Q: How does a binder grip a site that mixes exposed hydrocarbon with negative charge? The target is an archaeal YhbY family RNA-binding protein, and the site combines isoleucines and glutamates in its N-terminal loop with a helix bearing aromatic, aliphatic and charged side chains. The binder is a nanobody.

The target sequence is: MIEISEIKVPRAIMEAAKSRDLQTTIRVGKGGLSESVMNEVNDQLGSRPLVKIKLNRGVAGEKYARLGIIAEIEEKTNSHAVFVRGNVAVLWRR

The starting nanobody is: AVQLQASGGGFVQPGGSLRLSCAASGFTFSAYAMGWFRQAPGKEREFVSAISHRGLNTYYADSVKGRFTISRDNSKNTVYLQMNSLRAEDTATYYCAAERFTGKFTVETIAYWGQGTQVTVSS

Predicted complex (target, then binder):
């Protein structure tokens, strides 16, 4: 059984990322990944260990399009999506 | 439409080398872990190698460690398998595989399969 990951993530970070208590603080609307959205993600990653984002309904209807948006966020913000479920991703910048 | 076009197979003597390529289209390549499985006649399809979606981690079956190297070029939507020190038991059809970057990389979880390329290692 092979589980693929980009980077080793501390267990405490993984547990916090999966916690139901972690609140969504960024929502991506139908305007997509605007510069302002990216700036907000970067700003929050500068002050928080984990940033939880949600892709609002209609942004990416298919699961693979959602993964593409998340991968672009990782690239542009130099972060890692350590937890992804449905329309939600939790970002961590080591 | 999604396509994974594998190439680079052929006939080679034991100890020889081959480089497989798999060109992808129809999906966001950089959002997918990529890898290779192989299947010899009468056997189950087995894991060979995988690489994470940004290419930071690589994975190998024990039987190929030290001999095979996986790499990817996200600007060309292509994954590669460099196969060195080939042995008769490496003879198989090699299949390129894609799976989203989260979770498991198994025959049961693969989102997209290529058509395969034949590798034959014989004296």
């Amino acid at each position: 059984m092979i589980e693929i990951s980009e980077i080793k993530v501390p267990r405490a970070i993984m547990e916090a990322a999966k916690s139901r208590d972690l609140q969504t603080t960024i929502r991506v609307g139908k305007g997509g990944l605007s510069e302002s959205v990216m700036n907000e993600v970067n700003d929050q990653l500068g002050s928080r260990p984990l940033v939880k984002i949600k892709l609002n309904r209609g942004v990416a209807g298919e699961k693979y399009a959602r993964l593409g948006i998340i991968a672009e966020i990782e690239e542009k913000t130099n972060s890692h999506a350590v937890f992804v479920r449905g329309n939600v991703a939790v970002l961590w910048r080591r | 439409a999604v396509q994974l076009q594998a190439s680079g197979g052929g006939f080679v003597q034991p100890g020889g080398s081959l480089r497989l390529s798999c060109a992808a289209s129809g999906f966001t390549f950089s959002a997918y872990a990529m890898g290779w499985f192989r299947q010899a006649p009468g056997k189950e399809r087995e894991f060979v190698s995988a690489i994470s979606h940004r290419g930071l981690n690589t994975y190998y079956a024990d039987s190929v460690k030290g001999r095979f190297t996986i790499s990817r070029d996200n600007s060309k939507n292509t994954v590669y398998l460099q196969m060195n020190s080939l042995r008769a038991e490496d003879t198989a059809t090699y299949y390129c595989a894609a799976e989203r970057f989260t979770g498991k990389f198994t025959v049961e979880t693969i989102a997209y399969w290529g058509q395969g390329t034949q590798v034959t290692v014989s004296s």

A: It has to cover the greasy surfaces while supplying hydrogen bonds to any carboxylate it takes out of water. All structures here are predicted, and effects on binding are computed from the modelled interfaces, not measured. Numbering runs sequentially along each chain rather than by an antibody scheme.

Q: How does the starting design sit?

A: Its CDR2 surrounds target E6, while CDR1 and part of CDR3 rest on the helix around target Y64 and L67. Binder F47, Y59 and F105 meet target I2. This design is the first baseline, meaning the best so far, on which each trial is built and against which it is judged.

Q: What happens in the first trial, with H53R and R100P in the binder?

A: The pair is disfavored by the calculation. In CDR2, H53 hydrogen-bonds to target E6 and E74. In CDR3, R100 lies against target Y64 and L67, near the like charge of K63. The variant cannot be placed reliably, so its contacts are unknown. Arginine may overreach and proline may distort the loop, but neither change is isolated.

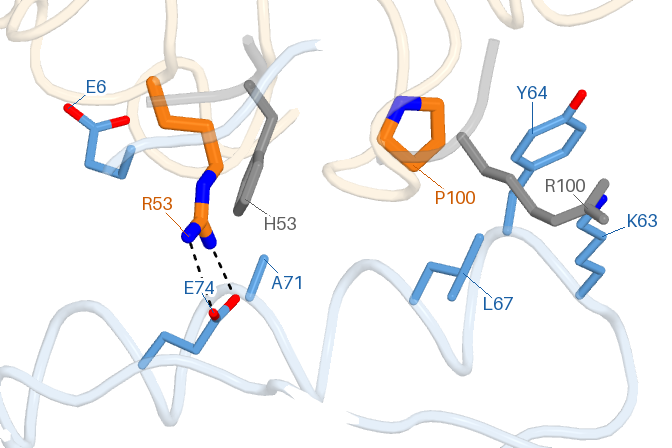
H53R and R100P near target E6, E74, K63, Y64 and L67, with old side chains gray, new ones orange and target residues blue. The close-ups each come from a single predicted structure, whose polar contacts are dashed; the text counts only contacts that most of the models share.

Q: What about S52Q with F105L?

A: They are predicted to impair binding. S52 in CDR2 hydrogen-bonds to target E6, while F105 in CDR3 covers target I2 and I4 and pairs with the backbone of I2. No dependable arrangement emerges for the variant. Glutamine may be too long, or leucine may cover too little.

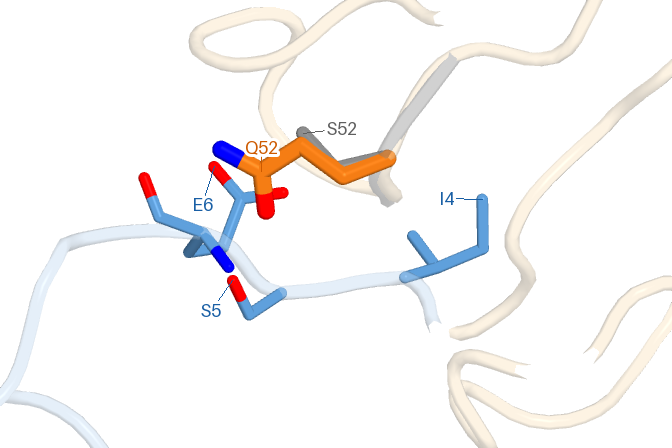
S52Q, overlaid on the baseline pose, with target I4, S5 and E6.

Q: And R54T with T106F?

A: That is a predicted loss. R54 in CDR2 holds target E6 through its backbone and reaches the backbone of target S79, whereas T106 in CDR3 only grazes target M1. The new placement is uncertain, but threonine is probably too short to match arginine's reach.

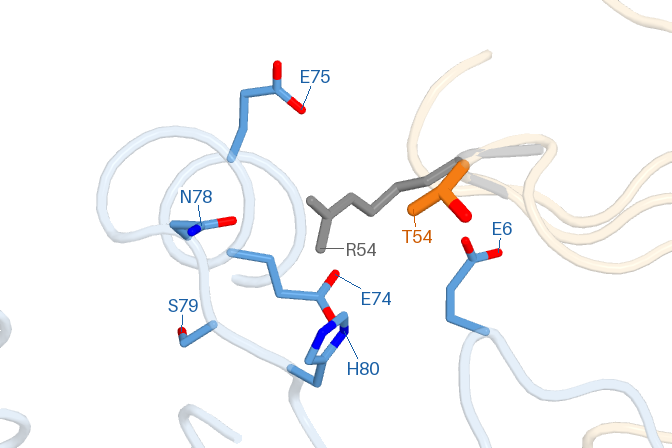
R54T, overlaid on the baseline pose, with target E6, E74, E75 and S79.

Q: How does Y59P fare by itself?

A: It is computed to be unfavorable. Y59 in CDR2 covers target I2 and I4 and hydrogen-bonds to the backbone of S5. Proline cannot donate that bond, which may matter in this particular sequence, though the model is too unsettled to show a cause.

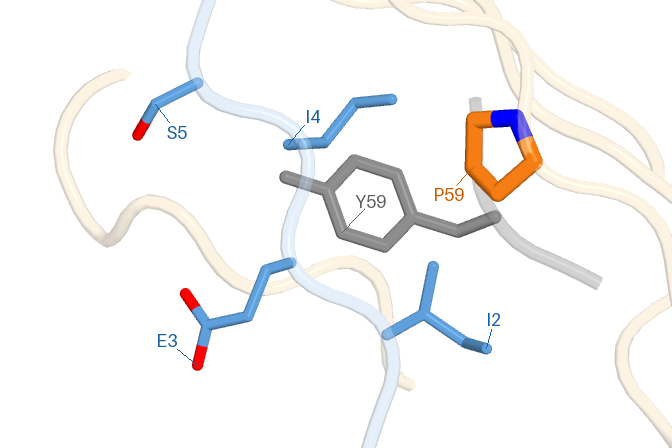
Y59P beside target I2, E3, I4 and S5.

Q: What if H53R is paired with G103L?

A: The calculation disfavors this too, and yields no trustworthy geometry. G103 in CDR3 only brushes target I4, and leucine adds bulk while restricting the backbone. Both H53R variants lose, which suggests, without proving, that histidine suits the space between target E6 and E74.

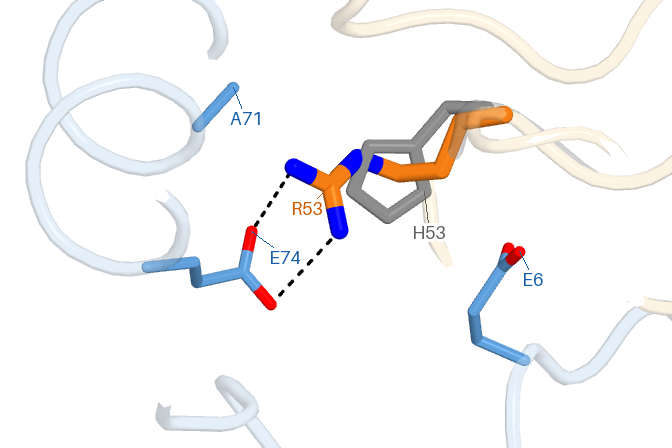
H53R with target E6, A71 and E74.

Q: What comes of Y32N and F101I?

A: Binding is predicted to suffer. Y32 in CDR1 leans on target Y64, and F101 in CDR3 nestles among target L67, I70, A81 and V84. Each change removes an aromatic ring, so poorer hydrophobic coverage is plausible, although the new contacts cannot be assigned.

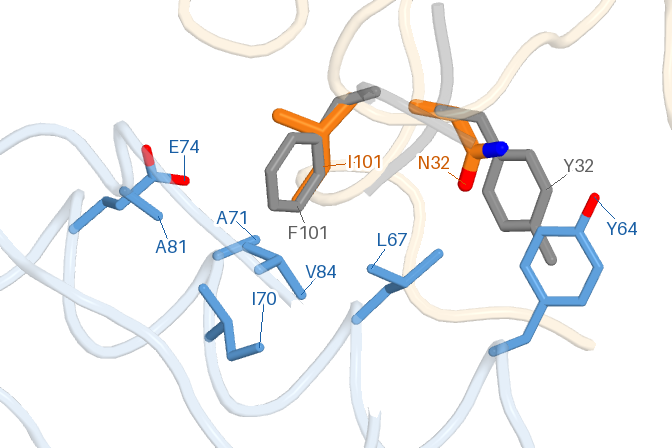
F101I and Y32N with target Y64, L67, I70, A81 and V84.

Q: What does S52R do alone?

A: It is computed to be unfavorable. The serine's hydrogen bond to target E6 gives way to a complex with no clear orientation. Arginine complements glutamate in charge, but a loop wrapped this closely around E6 probably lacks room for it.

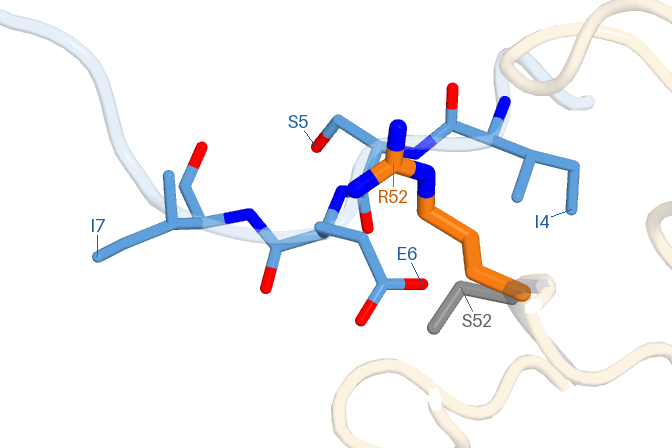
S52R, superposed on the baseline pose, with target I4, S5, E6 and I7.

Q: And S52R together with T106W?

A: This is another predicted loss, again without a reliable placement. A large ring in place of T106, at the fringe near target M1, does not make up for changing the serine. The starting design remains the baseline.

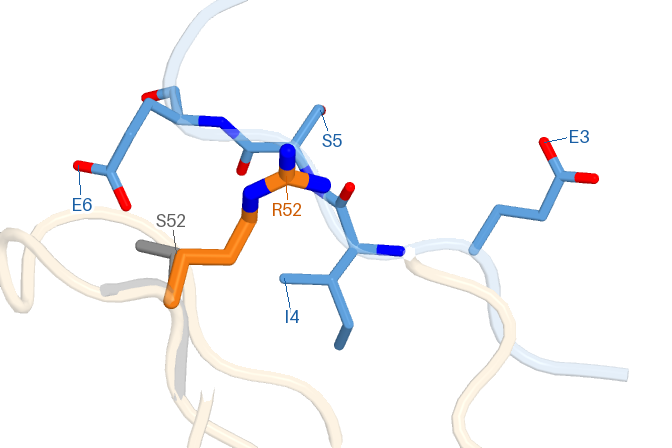
S52R, superposed on the baseline pose, with target E3, I4, S5 and E6.

Q: How does G103R turn out?

A: It is favored by the calculation and joins the baseline. The contacts do not explain why. Glycine skims target I4, and arginine finds no lasting partner. Elsewhere, binder N57 loses its bond to the backbone of target E6, binder F101 leaves target I70, and binder K104 leaves target E3.

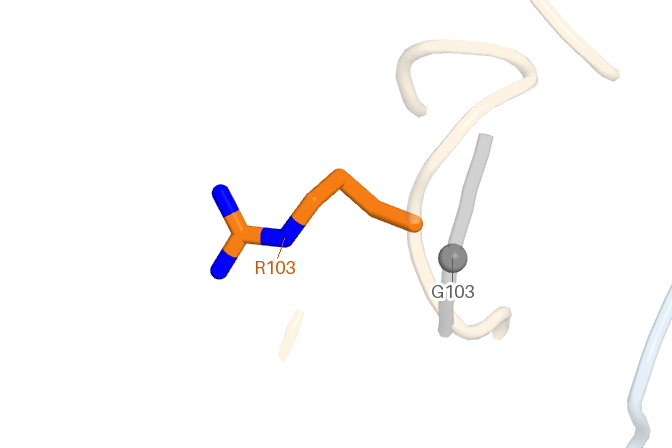
G103R, with no target residue near enough to be drawn.

Q: What is the effect of R54H?

A: It is predicted to impair binding greatly. In the baseline, R54 lies along target E6 and E74 and bonds to the backbone of S79. The histidine variant has no well-defined position. Being shorter and mostly neutral, histidine probably suits this acidic patch less well.

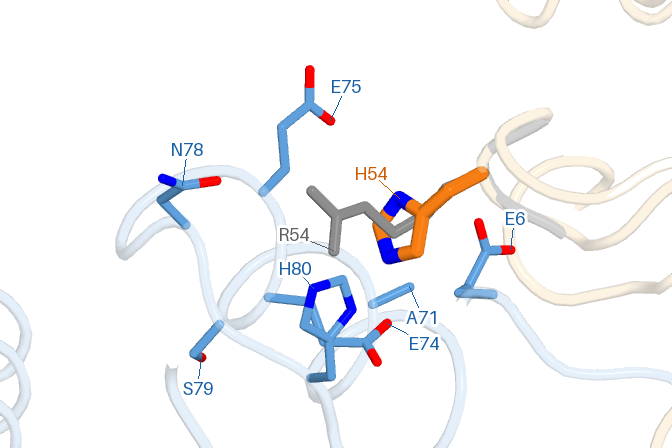
R54H, overlaid on the baseline pose, with target E6, E74, E75 and S79.

Q: And R100Y?

A: On this baseline it is strongly disfavored. The change removes a positive charge near target K63, yet arginine's contacts with target Y64 and L67 give way to no credible complex. Relieving that repulsion is apparently not enough here, and the contacts offer no further explanation.

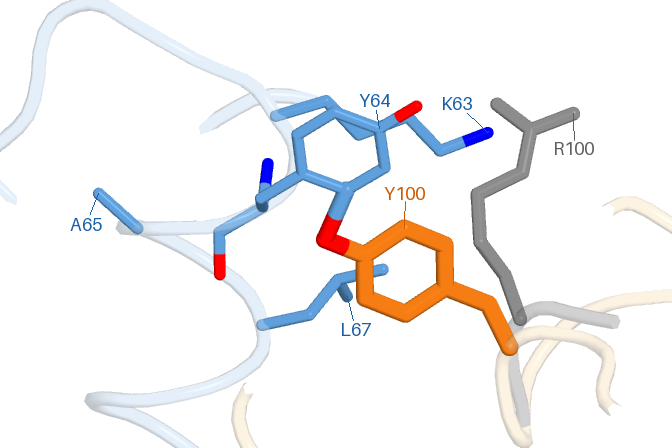
R100Y with target K63, Y64, A65 and L67.

Q: What about R54L?

A: The predicted loss is large, and the placement doubtful. Leucine offers hydrocarbon, but neither a charge for the nearby glutamates nor a side-chain donor for target S79. Together with the histidine and threonine variants, this points to a need for arginine's long reach and polar tip.

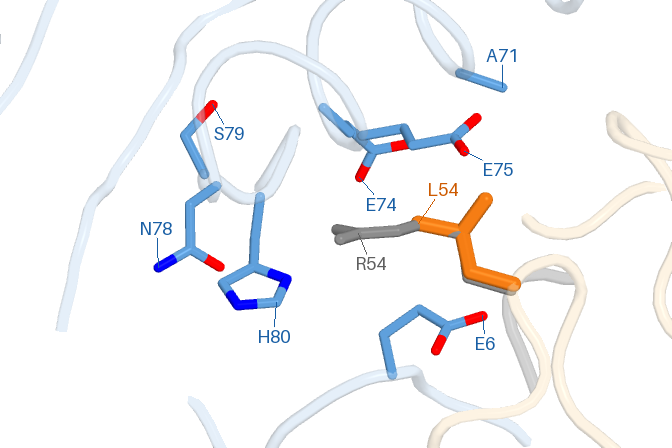
R54L with target E6, E74, E75 and S79.

Q: How do Y32F and Y59P do together?

A: They are predicted to improve binding, and both enter the baseline. Y32 has only a glancing contact with target Y64 by now, whereas F32 settles against it. P59 keeps contact with target I2 and I4 while giving up the bond to S5, so that bond is dispensable here. Proline loses on the starting design, so its acceptance may depend on F32, R103 or both.

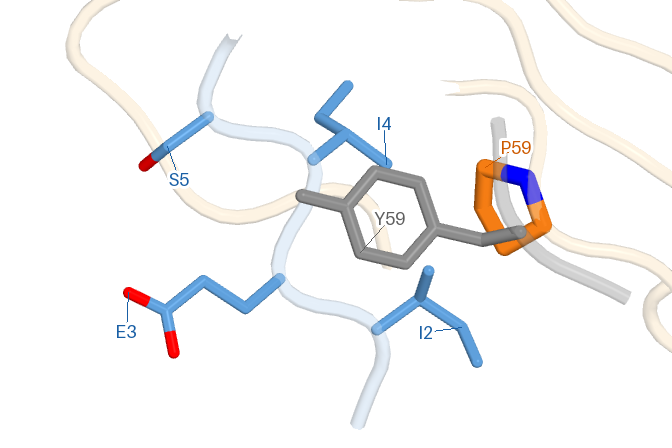
Y59P alongside target I2, E3, I4 and S5.

Q: What does Y112R bring?

A: It is computed to be highly unfavorable. Y112 in CDR3 rests against target Y64 in the baseline, and the variant cannot be positioned with confidence. Arginine may be a poor substitute for ring-to-ring contact, especially with target K63 next in the helix.

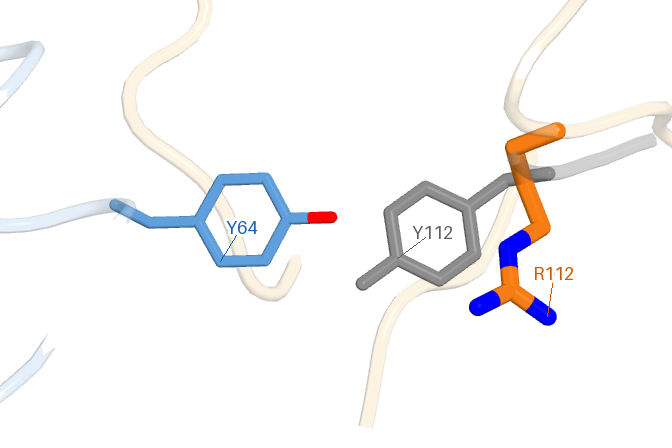
Y112R with target Y64.

Q: What happens with S30T and R100Y?

A: This is a predicted gain, and both changes are carried forward. Position 30 in CDR1 only skirts target G68 and A71, before and after. Y100 keeps the contacts with target Y64 and L67 and lies against K63, where arginine brings a like charge. Binder F27, T28 and A31 also gain contact with target Y64. A neutral ring plausibly suits this surface, but since R100Y alone loses heavily on an earlier baseline, it seems to need support from T30, F32 or P59.

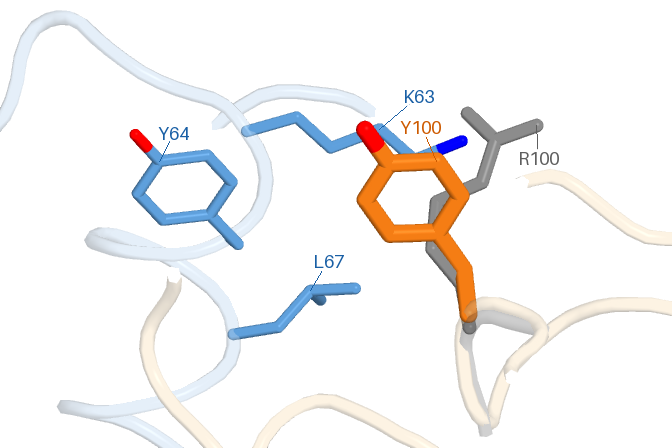
R100Y with target K63, Y64 and L67.

Q: How about A50I with N57T?

A: The calculation disfavors these CDR2 changes. A50 touches target I4, and isoleucine also reaches I2. N57 lies against target E6 and bonds to the backbone of S5, while threonine bonds to both backbones and touches I4. However, binder A33 and F105 lose their hold on target I4. The branched newcomers may displace better packing than they supply.

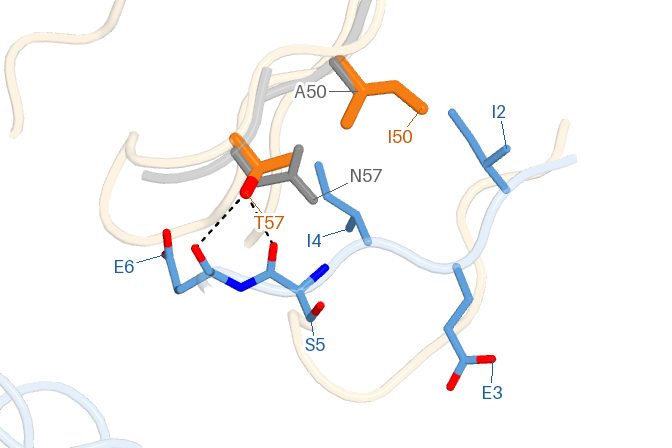
N57T and A50I with target I2, I4, S5 and E6.

Q: And F101W with R103W?

A: They bring a large predicted loss. In the baseline, F101 contacts target L67, and R103 just reaches target K63. The variant's arrangement is unresolved. The bulky indoles may overcrowd CDR3, but their effects cannot be separated.

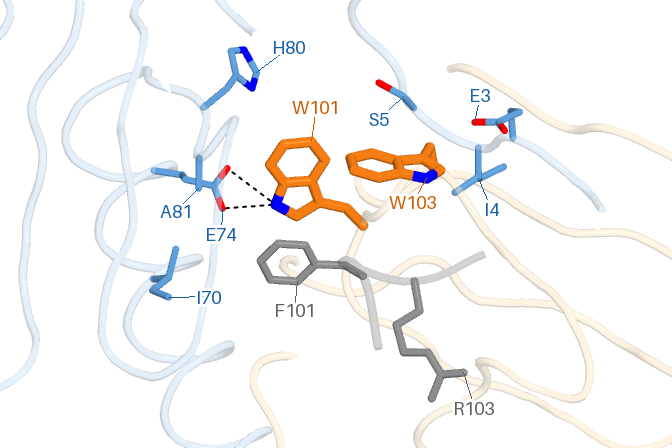
F101W and R103W with target E3, I4, S5, I70, E74, H80 and A81.

Q: What do S52I and G55P do?

A: They are strongly disfavored, leaving no convincing model of the complex. Isoleucine lacks the hydroxyl that S52 offers target E6. G55 scarcely meets that glutamate, but proline there could deform the CDR2 turn around it. Either change could be responsible.

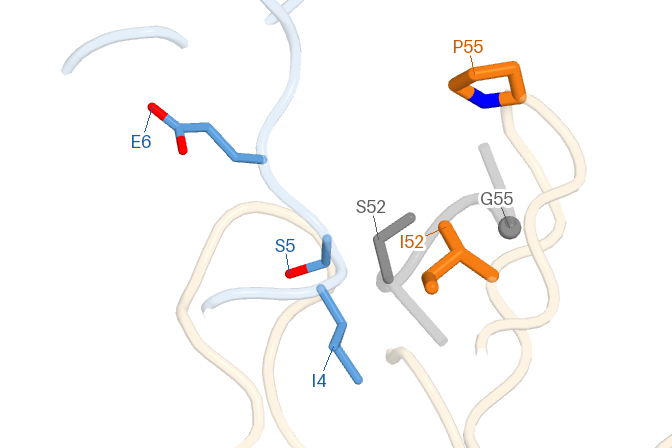
S52I and G55P with target I4, S5 and E6.

Q: Which design comes out best overall?

A: The one carrying S30T, Y32F, Y59P, R100Y and G103R. It is predicted to bind far better than the start, and its interface is modelled with confidence.

Its sequence is: AVQLQASGGGFVQPGGSLRLSCAASGFTFTAFAMGWFRQAPGKEREFVSAISHRGLNTPYADSVKGRFTISRDNSKNTVYLQMNSLRAEDTATYYCAAEYFTRKFTVETIAYWGQGTQVTVSS

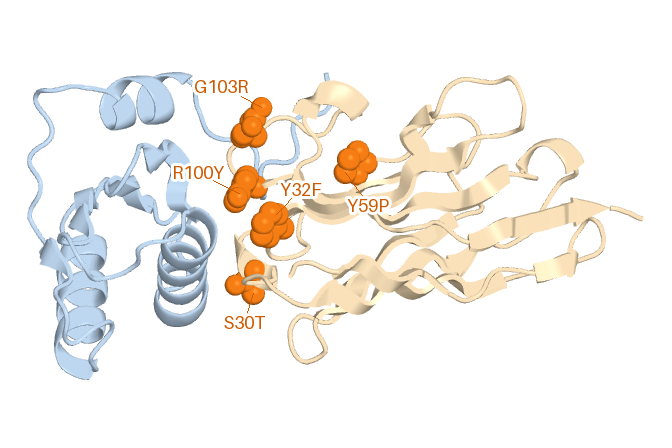
The whole final complex, with the target pale blue, the binder pale orange and side chains that differ from the start as orange spheres.

Q: So what does this target want from a binder?

A: At the acidic patch, the predictions favor a close-fitting CDR2 that offers target E6 hydrogen bonds from both side chains and backbone. That means a small hydroxyl at binder position 52, histidine at 53, and arginine at 54, which also forms a salt bridge with target E75 in the final model.

On the helix, they favor aromatic cover for target Y64 and L67, supplied by binder F27, F32, Y100 and F101, with Y112 retained. Around target I2 and I4, they favor compact A33, A50 and P59 beside the rings of F47 and F105, with the backbone of F105 paired to the target's.

They argue against enlarging binder position 52, shortening 54, crowding target I4 or adding arginine merely because a glutamate is near. R103 is favored for reasons the contacts do not reveal, and P59 and Y100 appear in favored designs only in combination, so a change is best judged in the sequence that will carry it.